Client: The target is a DUF2487 domain-containing protein from Bacillaceae, or possibly one domain of it: MKWTAGDAASYLESADYVDTAVVPLIQADFGTGLKHAAAEGEYALLISEDLERQLKGRVFLMPPVSYLKDAAEDAENTVQQWYINLEKSFSHIFFMTSDPYWKTKEDFANGKVIYLPPVPMEHMDESLKRKMVEDQVSQIMNIFLQFWRGK

The starting design is a minibinder of 92 residues: GILELLKYVLKVLKEILKDVKANPSSVKKQIKRMIDLYEEVKAKGMSKDLYYNVLGLNRSRVKIVKKMNAKQFISFVEFAIVYTEEEIARRQ

Predicted starting complex, target first:
């Protein structure tokens, strides 16, 4: 399910089946860092969207949480508030990011931040892009299956 | 140690980037150099998480990178340089 009014209405009718929230984390930067930050966000969103598409009926893709590069410490508080609120409705919560800031935060949000080493998509043809996405999504699906089975 | 290995990785990546930019028709050779670097750091005991984070490579991604043209590969190496530099900075 995605963040639309139509999907939200469907969620309210079948909430017990949709037990997993996926939240993209996106760094914004400007000037010389603009292209790099945009490439990170583009990859994280592409992977999160394809993951939702493959796991329809169980996954709710949330709006991305975005933050300025210089305000990453403030973003920790925001992400913690997202976790606390989502925990009330979802059994599993995963944050998806290509921002390496979060790599040293393994225990943050109960260890549910998944780092995605970005791939610059701007030069990829559709065949190569599809292979990169399939590879990454397959790895994430294995992580989700482990958490879903461990409960 | 690991810091010196990361500095070596950075040096090789910068050489690969320089050479493929100067001669894009060499892309298959430069891809091989990067794959050889990946195998070397694995053999020297770099953890899977570390070489995945700095090189962006694992067994399946190597197969994908082999299919890249020069423009795609240049962008891929530029990302690896940035993340290797960040990892070095974190450890100093």
């Amino acid at each position: 399910m995605k963040w639309t009014a139509g999907d939200a209405a469907s969620y309210l009718e079948s909430a017990d089946y949709v037990d997993t929230a996926v939240v993209p984390l996106i760094q914004a930067d400007f000037g010389t860092g603009l292209k790099h930050a945009a490439a990170e966000g583009e990859y994280a969103l592409l992977i999160s969207e394809d993951l939702e598409r493959q796991l329809k009926g169980r996954v709710f893709l949330m709006p991305p949480v975005s933050y300025l590069k210089d305000a990453a410490e403030d973003a920790e508080n925001t992400v913690q508030q997202w976790y606390i609120n989502l925990e009330k409705s979802f059994s599993h919560i995963f944050f998806m990011t290509s921002d390496p800031y979060w790599k040293t935060k393994e225990d943050f949000a109960n260890g549910k931040v998944i780092y995605l080493p970005p791939v610059p998509m701007e030069h990829m043809d559709e065949s190569l892009k599809r292979k990169m996405v399939e590879d990454q999504v397959s790895q994430i699906m294995n992580i989700f299956l482990q958490f879903w089975r461990g409960k | 140690g690991i810091l010196e290995l990361l500095k070596y990785v950075l040096k090789v990546l910068k050489e690969i980037l320089k050479d493929v930019k100067a001669n894009p028709s060499s892309v298959k050779k430069q891809i091989k150099r990067m794959i050889d670097l990946y195998e070397e750091v694995k053999a020297k005991g770099m953890s899977k998480d570390l070489y995945y984070n700095v090189l962006g490579l694992n067994r399946s991604r190597v197969k994908i990178v082999k299919k890249m043209n020069a423009k795609q590969f240049i962008s891929f190496v530029e990302f690896a340089i940035v993340y290797t530099e960040e990892e070095i900075a974190r450890r100093q």

What does the site look like?

Consultant: A largely nonpolar stretch of the target runs from Tyr115 on a strand into a loop carrying Pro117, Pro118, Val119 and Pro120. Around it, helices present His36, Glu40 and Tyr43, then Pro100 and Lys103, then Lys131, Met132, Asp135 and Gln136. All structures and binding outcomes here are computational estimates, with nothing measured.

Client: What comes of the first round, isoleucine 64 to leucine in the binder's fourth helix?

Consultant: It is predicted to bind better and becomes the incumbent, the design that further substitutions build on. The starting design cannot be placed reliably on the target, whereas Leu64 rests against the target's Lys131, Met132 and Asp135. Leucine branches farther from the backbone than isoleucine, which may suit both the helix and this surface.

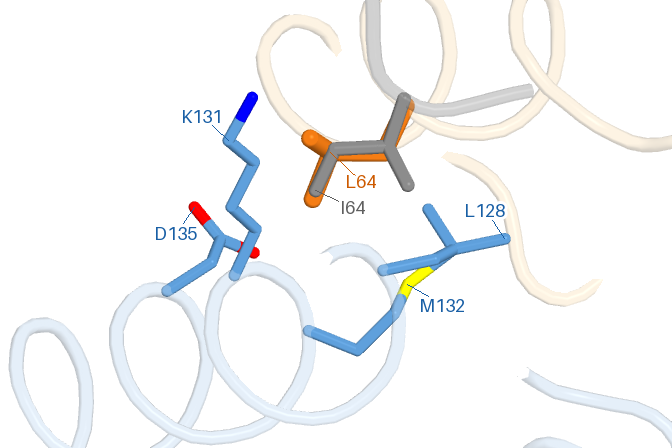
Isoleucine 64 to leucine, with the old side chain gray, the new one orange, and target residues Leu128, Lys131, Met132 and Asp135 blue. Dashes in these pictures mark polar contacts in a single prediction; a bond that most other predictions lack is treated as absent in the text.

Client: And tyrosine 83 to asparagine, in the fifth helix?

Consultant: That is predicted to be harmless but no improvement, so the incumbent stays. Tyr83 hydrogen-bonds to the target's His36 and Glu40 and lies against His36, Pro100 and Pro118. Asparagine only grazes this area. A new contact between binder Asn53 and target Tyr115 may offset the loss.

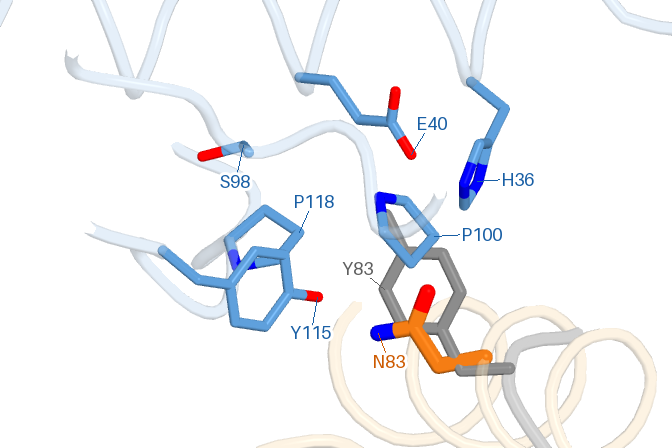
Tyrosine 83 to asparagine, near target His36, Glu40, Pro100, Tyr115 and Pro118.

Client: What about phenylalanine 79 to histidine, in the same helix?

Consultant: This variant is expected to be a far weaker binder. Phe79 sits against the target's His36, Ala39, Pro118 and Pro120, and with histidine no dependable binding arrangement emerges. A smaller, more polar ring probably matches this mostly nonpolar patch poorly.

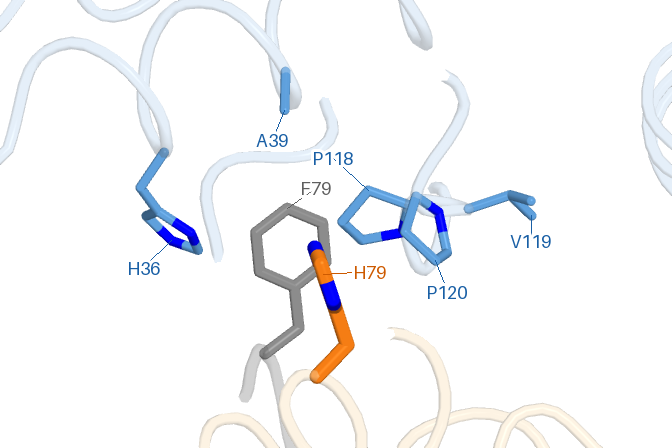
Phenylalanine 79 to histidine, with target His36, Ala39, Pro118 and Pro120.

Client: How does arginine 61 to methionine fare, in the fourth helix?

Consultant: It is predicted to bind far worse. Arg61 hydrogen-bonds to the target's Tyr43 and Gln136 and to the backbone of Pro117, while also leaning on that proline. Methionine is long and flexible, but its side chain cannot donate those bonds, which may be why the binder's placement becomes uncertain.

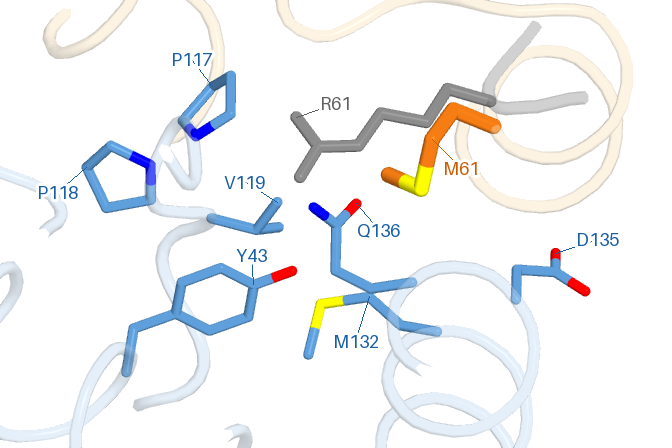
Arginine 61 to methionine, among target Tyr43, Pro117, Val119 and Gln136.

Client: And arginine 61 to tyrosine?

Consultant: That is predicted to be very harmful too, and the complex is left ill-defined. Tyrosine can form hydrogen bonds, but a hydroxyl on a rigid ring seems unable to reach all the partners of arginine's branched tip.

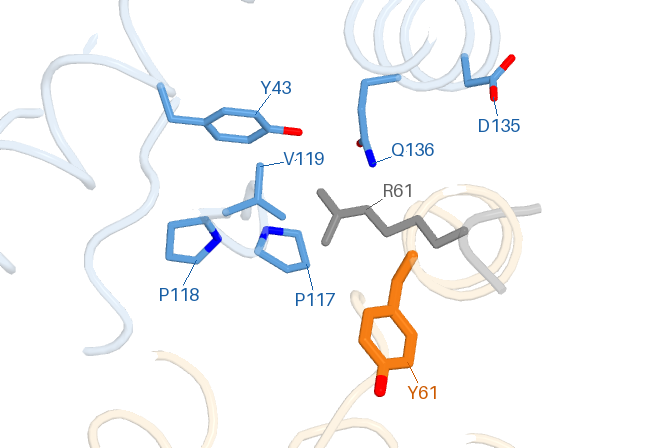
Arginine 61 to tyrosine, beside target Tyr43, Pro117 and Gln136.

Client: What happens with valine 82 to glutamine, in the fifth helix?

Consultant: Predicted binding is about the same, and the incumbent keeps valine. Val82 rests on the target's His36, while glutamine hydrogen-bonds to it instead. Either kind of contact appears acceptable here.

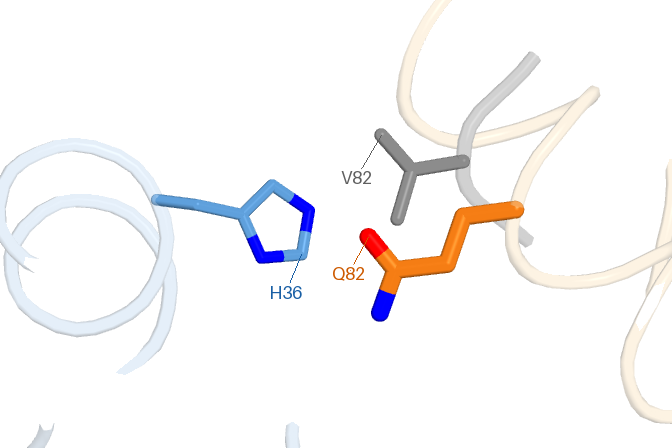
Valine 82 to glutamine, next to target His36.

Client: Back in the fourth helix, what does leucine 64 to glutamate do?

Consultant: The result is expected to be a much weaker binder, with no trustworthy fit to the target. Leucine covers the target's Met132 and parts of Lys131 and Asp135. Glutamate would bring a charge against the methionine and might also repel Asp135.

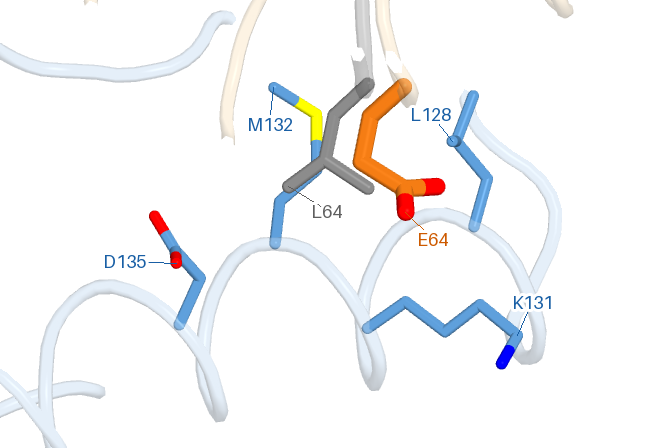
Leucine 64 to glutamate, with target Leu128, Lys131, Met132 and Asp135.

Client: And the opposite charge, leucine 64 to lysine?

Consultant: It too is predicted to bind far worse, and its contacts cannot be assigned reliably. Since both charges fare badly, the likely common cause is the loss of leucine's nonpolar contact around target Met132.

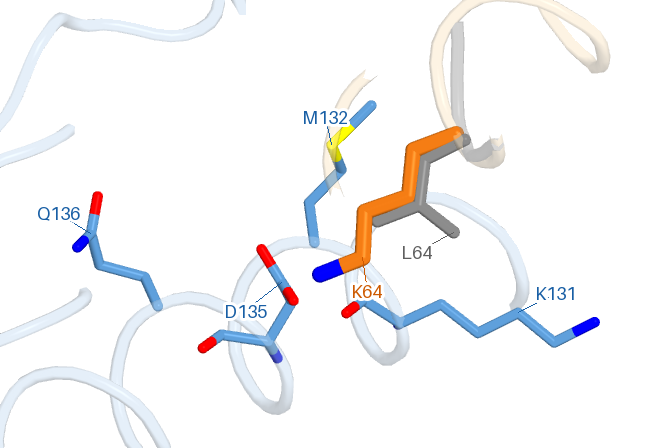
Leucine 64 to lysine, overlaid on the earlier design's pose, with target Lys131, Met132, Asp135 and Gln136.

Client: What about aspartate 49 to glutamine, in the third helix?

Consultant: This substitution is predicted to be harmful, though less severely. Asp49 only brushes the target's Lys103, yet the glutamine variant has no settled position. Losing an attraction between opposite charges could contribute, but so light a contact does not fully explain it.

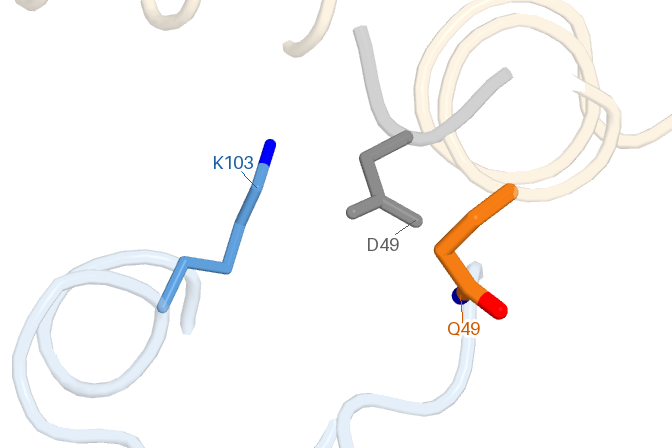
Aspartate 49 to glutamine, near target Lys103.

Client: And tyrosine 52 to glutamate, in that helix too?

Consultant: It is predicted to be helpful, so the new incumbent carries Glu52 along with Leu64. Tyr52 lies against the target's Pro117, which glutamate hardly reaches. That reduced contact does not account for the gain, though the ring is apparently dispensable.

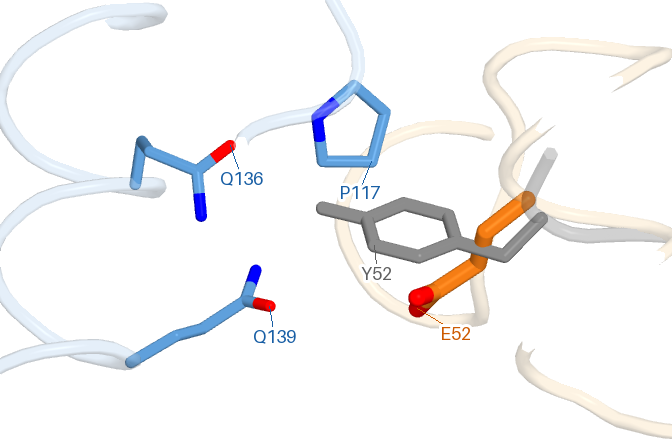
Tyrosine 52 to glutamate, with target Pro117, Gln136 and Gln139.

Client: How does lysine 71 to tyrosine, in the fifth helix, compare with that incumbent?

Consultant: It is predicted to bind much worse. Lys71 lies along the target's His123, and with tyrosine there is no convincing complex. Perhaps a bulky ring cannot fit where a slender, flexible chain does.

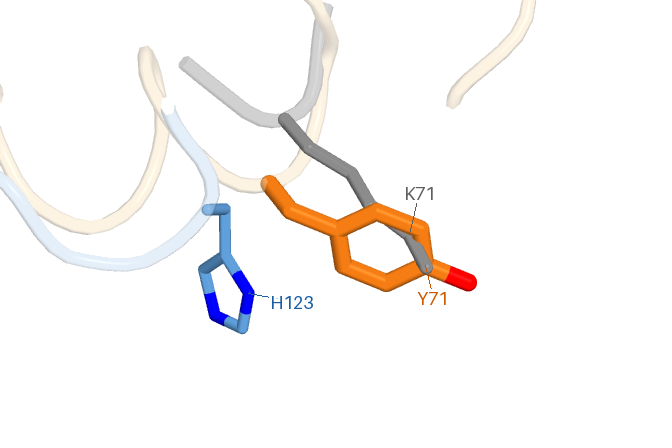
Lysine 71 to tyrosine, beside target His123.

Client: What does tyrosine 83 to isoleucine give?

Consultant: The change is predicted to be harmless, with no clear gain, so Tyr83 stays. Isoleucine keeps contact with the target's Pro118 but gives up Pro100 and the hydrogen bonds to His36 and Glu40. Elsewhere, binder Asn53 meets target Tyr115, and a backbone hydrogen bond between binder Asp49 and target Lys103 disappears. As with asparagine, the tyrosine's bonds look replaceable.

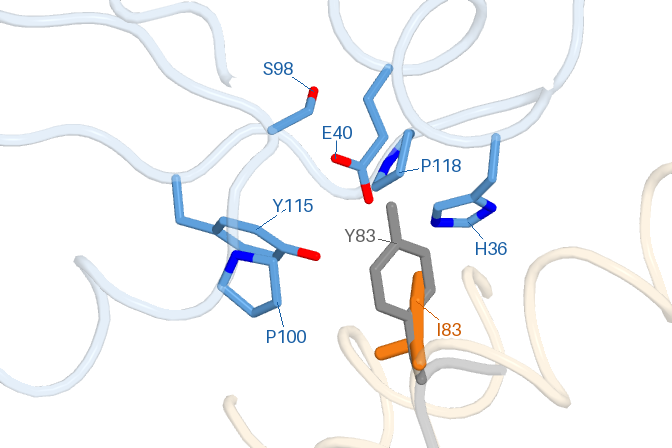
Tyrosine 83 to isoleucine, among target His36, Glu40, Pro100, Tyr115 and Pro118.

Client: And phenylalanine 79 to histidine, now with Glu52 in the binder?

Consultant: Once more it is expected to be a far weaker binder. Phenylalanine's fit against target His36, Ala39, Pro118 and Pro120 gives way to an uncertain arrangement, so Glu52 does not appear to compensate.

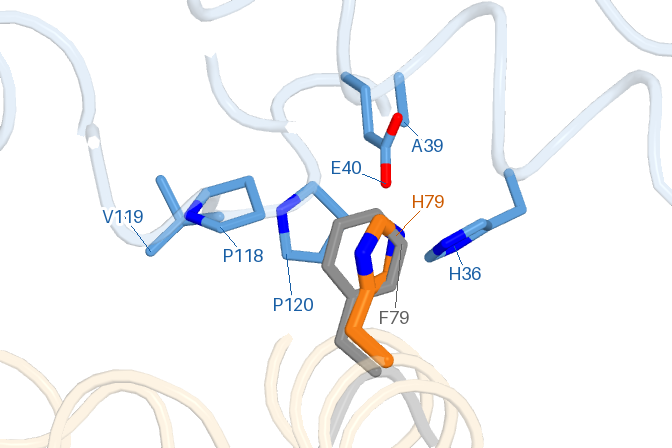
Phenylalanine 79 to histidine, near target His36, Ala39, Glu40, Pro118 and Pro120.

Client: What about phenylalanine 76 to histidine, a helical turn earlier?

Consultant: That is predicted to be very harmful, leaving the binder without a clear placement. Phe76 only skims the target's Val119 and Pro120, so its contacts hardly explain so large an effect. The nonpolar ring might also support the binder's own fold.

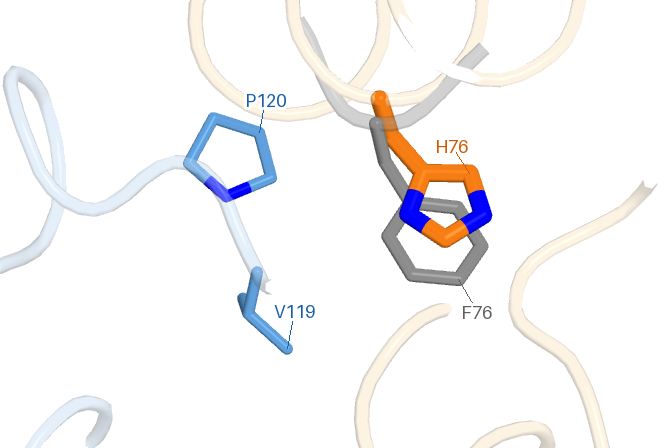
Phenylalanine 76 to histidine, beside target Val119 and Pro120.

Client: How does arginine 61 to tyrosine do on this incumbent?

Consultant: Here again it is predicted to bind far worse. Arginine still links the target's Tyr43, Gln136 and Pro117 backbone, while tyrosine yields no reliable complex. The repeat supports the idea that this network anchors the binder.

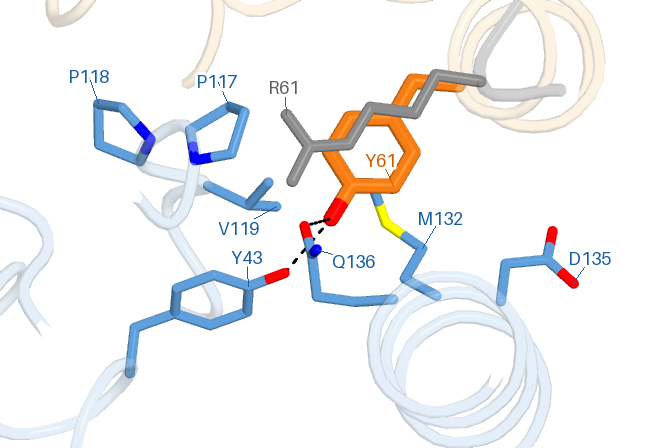
Arginine 61 to tyrosine, with target Tyr43, Pro117, Met132 and Gln136.

Client: And methionine 68 to asparagine, in the loop between the fourth and fifth helices?

Consultant: A much weaker binder is expected, and its position on the target is unresolved. Met68 lightly touches the target's Met124, Leu128 and Met132, all nonpolar. Short, polar asparagine may suit them poorly or alter the loop, but these faint contacts leave the cause open.

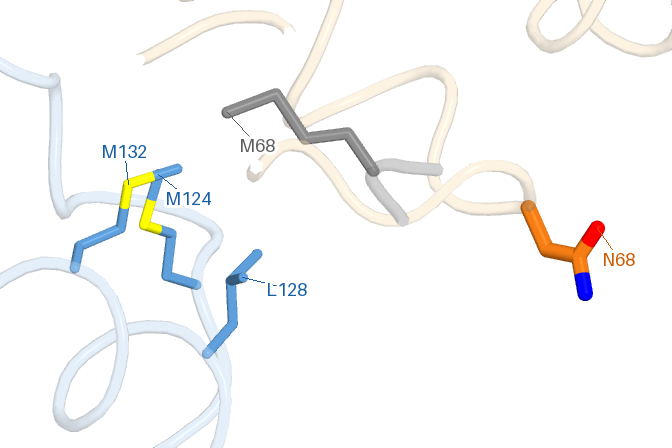
Methionine 68 to asparagine, superimposed on the earlier design's pose, with target Met124, Leu128 and Met132.

Client: What comes of leucine 64 to aspartate?

Consultant: It is predicted to be severely harmful. In this incumbent Leu64 rests against the target's Lys131 and Met132, and the aspartate variant finds no credible fit. Aspartate is short, charged and unfavorable in helices, and the result again suggests a need for nonpolar contact here.

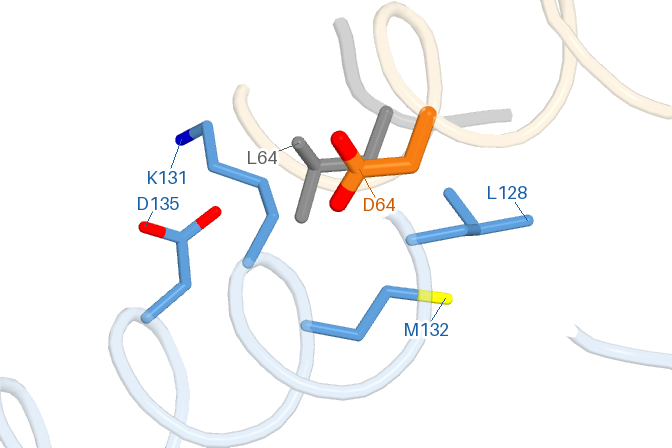
Leucine 64 to aspartate, near target Leu128, Lys131, Met132 and Asp135.

Client: And asparagine 53 to isoleucine, in the third helix?

Consultant: This variant is predicted to bind far better and becomes the incumbent. Asn53 touches the target's Lys103 and hydrogen-bonds to Tyr115. Isoleucine gives up that bond and nestles against Pro100, Lys103 and Tyr115, whose rings and carbon chain plausibly prefer a nonpolar neighbor.

Nearby, binder Asp49 trades its backbone hydrogen bond with target Lys103 for close contact and a salt bridge, and binder Glu52 settles onto target Pro117. These shifts may contribute as well.

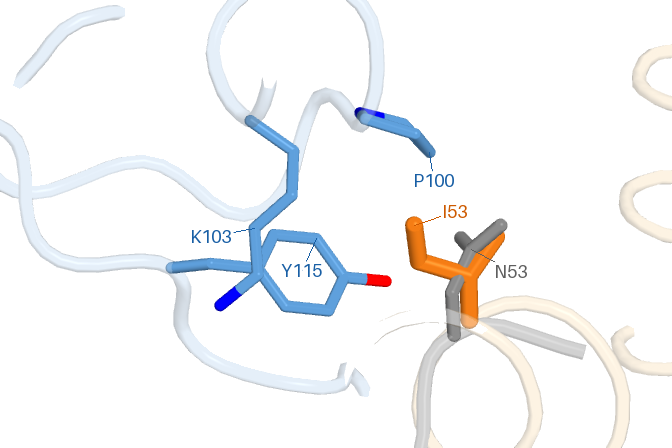
Asparagine 53 to isoleucine, with target Pro100, Lys103 and Tyr115.

Client: Which design ranks highest overall?

Consultant: The one carrying Glu52, Ile53 and Leu64, which is expected to be a far stronger binder than the start and has a confidently predicted interface. Its sequence is: GILELLKYVLKVLKEILKDVKANPSSVKKQIKRMIDLYEEVKAKGMSKDLYEIVLGLNRSRVKLVKKMNAKQFISFVEFAIVYTEEEIARRQ

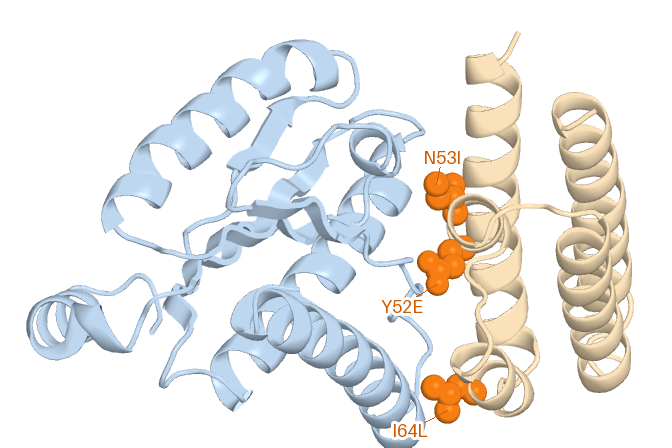
The whole final complex, with the target pale blue, the binder pale orange, and side chains that differ from the start as orange spheres.

Client: So what does this target want from a binder?

Consultant: The predictions favor a hydrogen-bonding anchor amid well-fitted nonpolar side chains. Binder Arg61 is the anchor, reaching target Tyr43, Gln136 and the Pro117 backbone. Around it, they favor leucine at 64 against target Met132, phenylalanine at 79 against target Ala39, Pro118 and Pro120, and isoleucine at 53 against target Pro100, Lys103 and Tyr115.

They also favor glutamate over tyrosine at binder position 52, aspartate at 49 facing target Lys103, and keeping the binder's Met68, Lys71 and Phe76 along the target loop from Val119 to Met124. Binder positions 82 and 83 accept both the polar and the nonpolar side chains tried.

What they disfavor in the binder is charge or isoleucine at 64, methionine or tyrosine at 61, histidine at 76 or 79, asparagine at 68, tyrosine at 71 and glutamine at 49.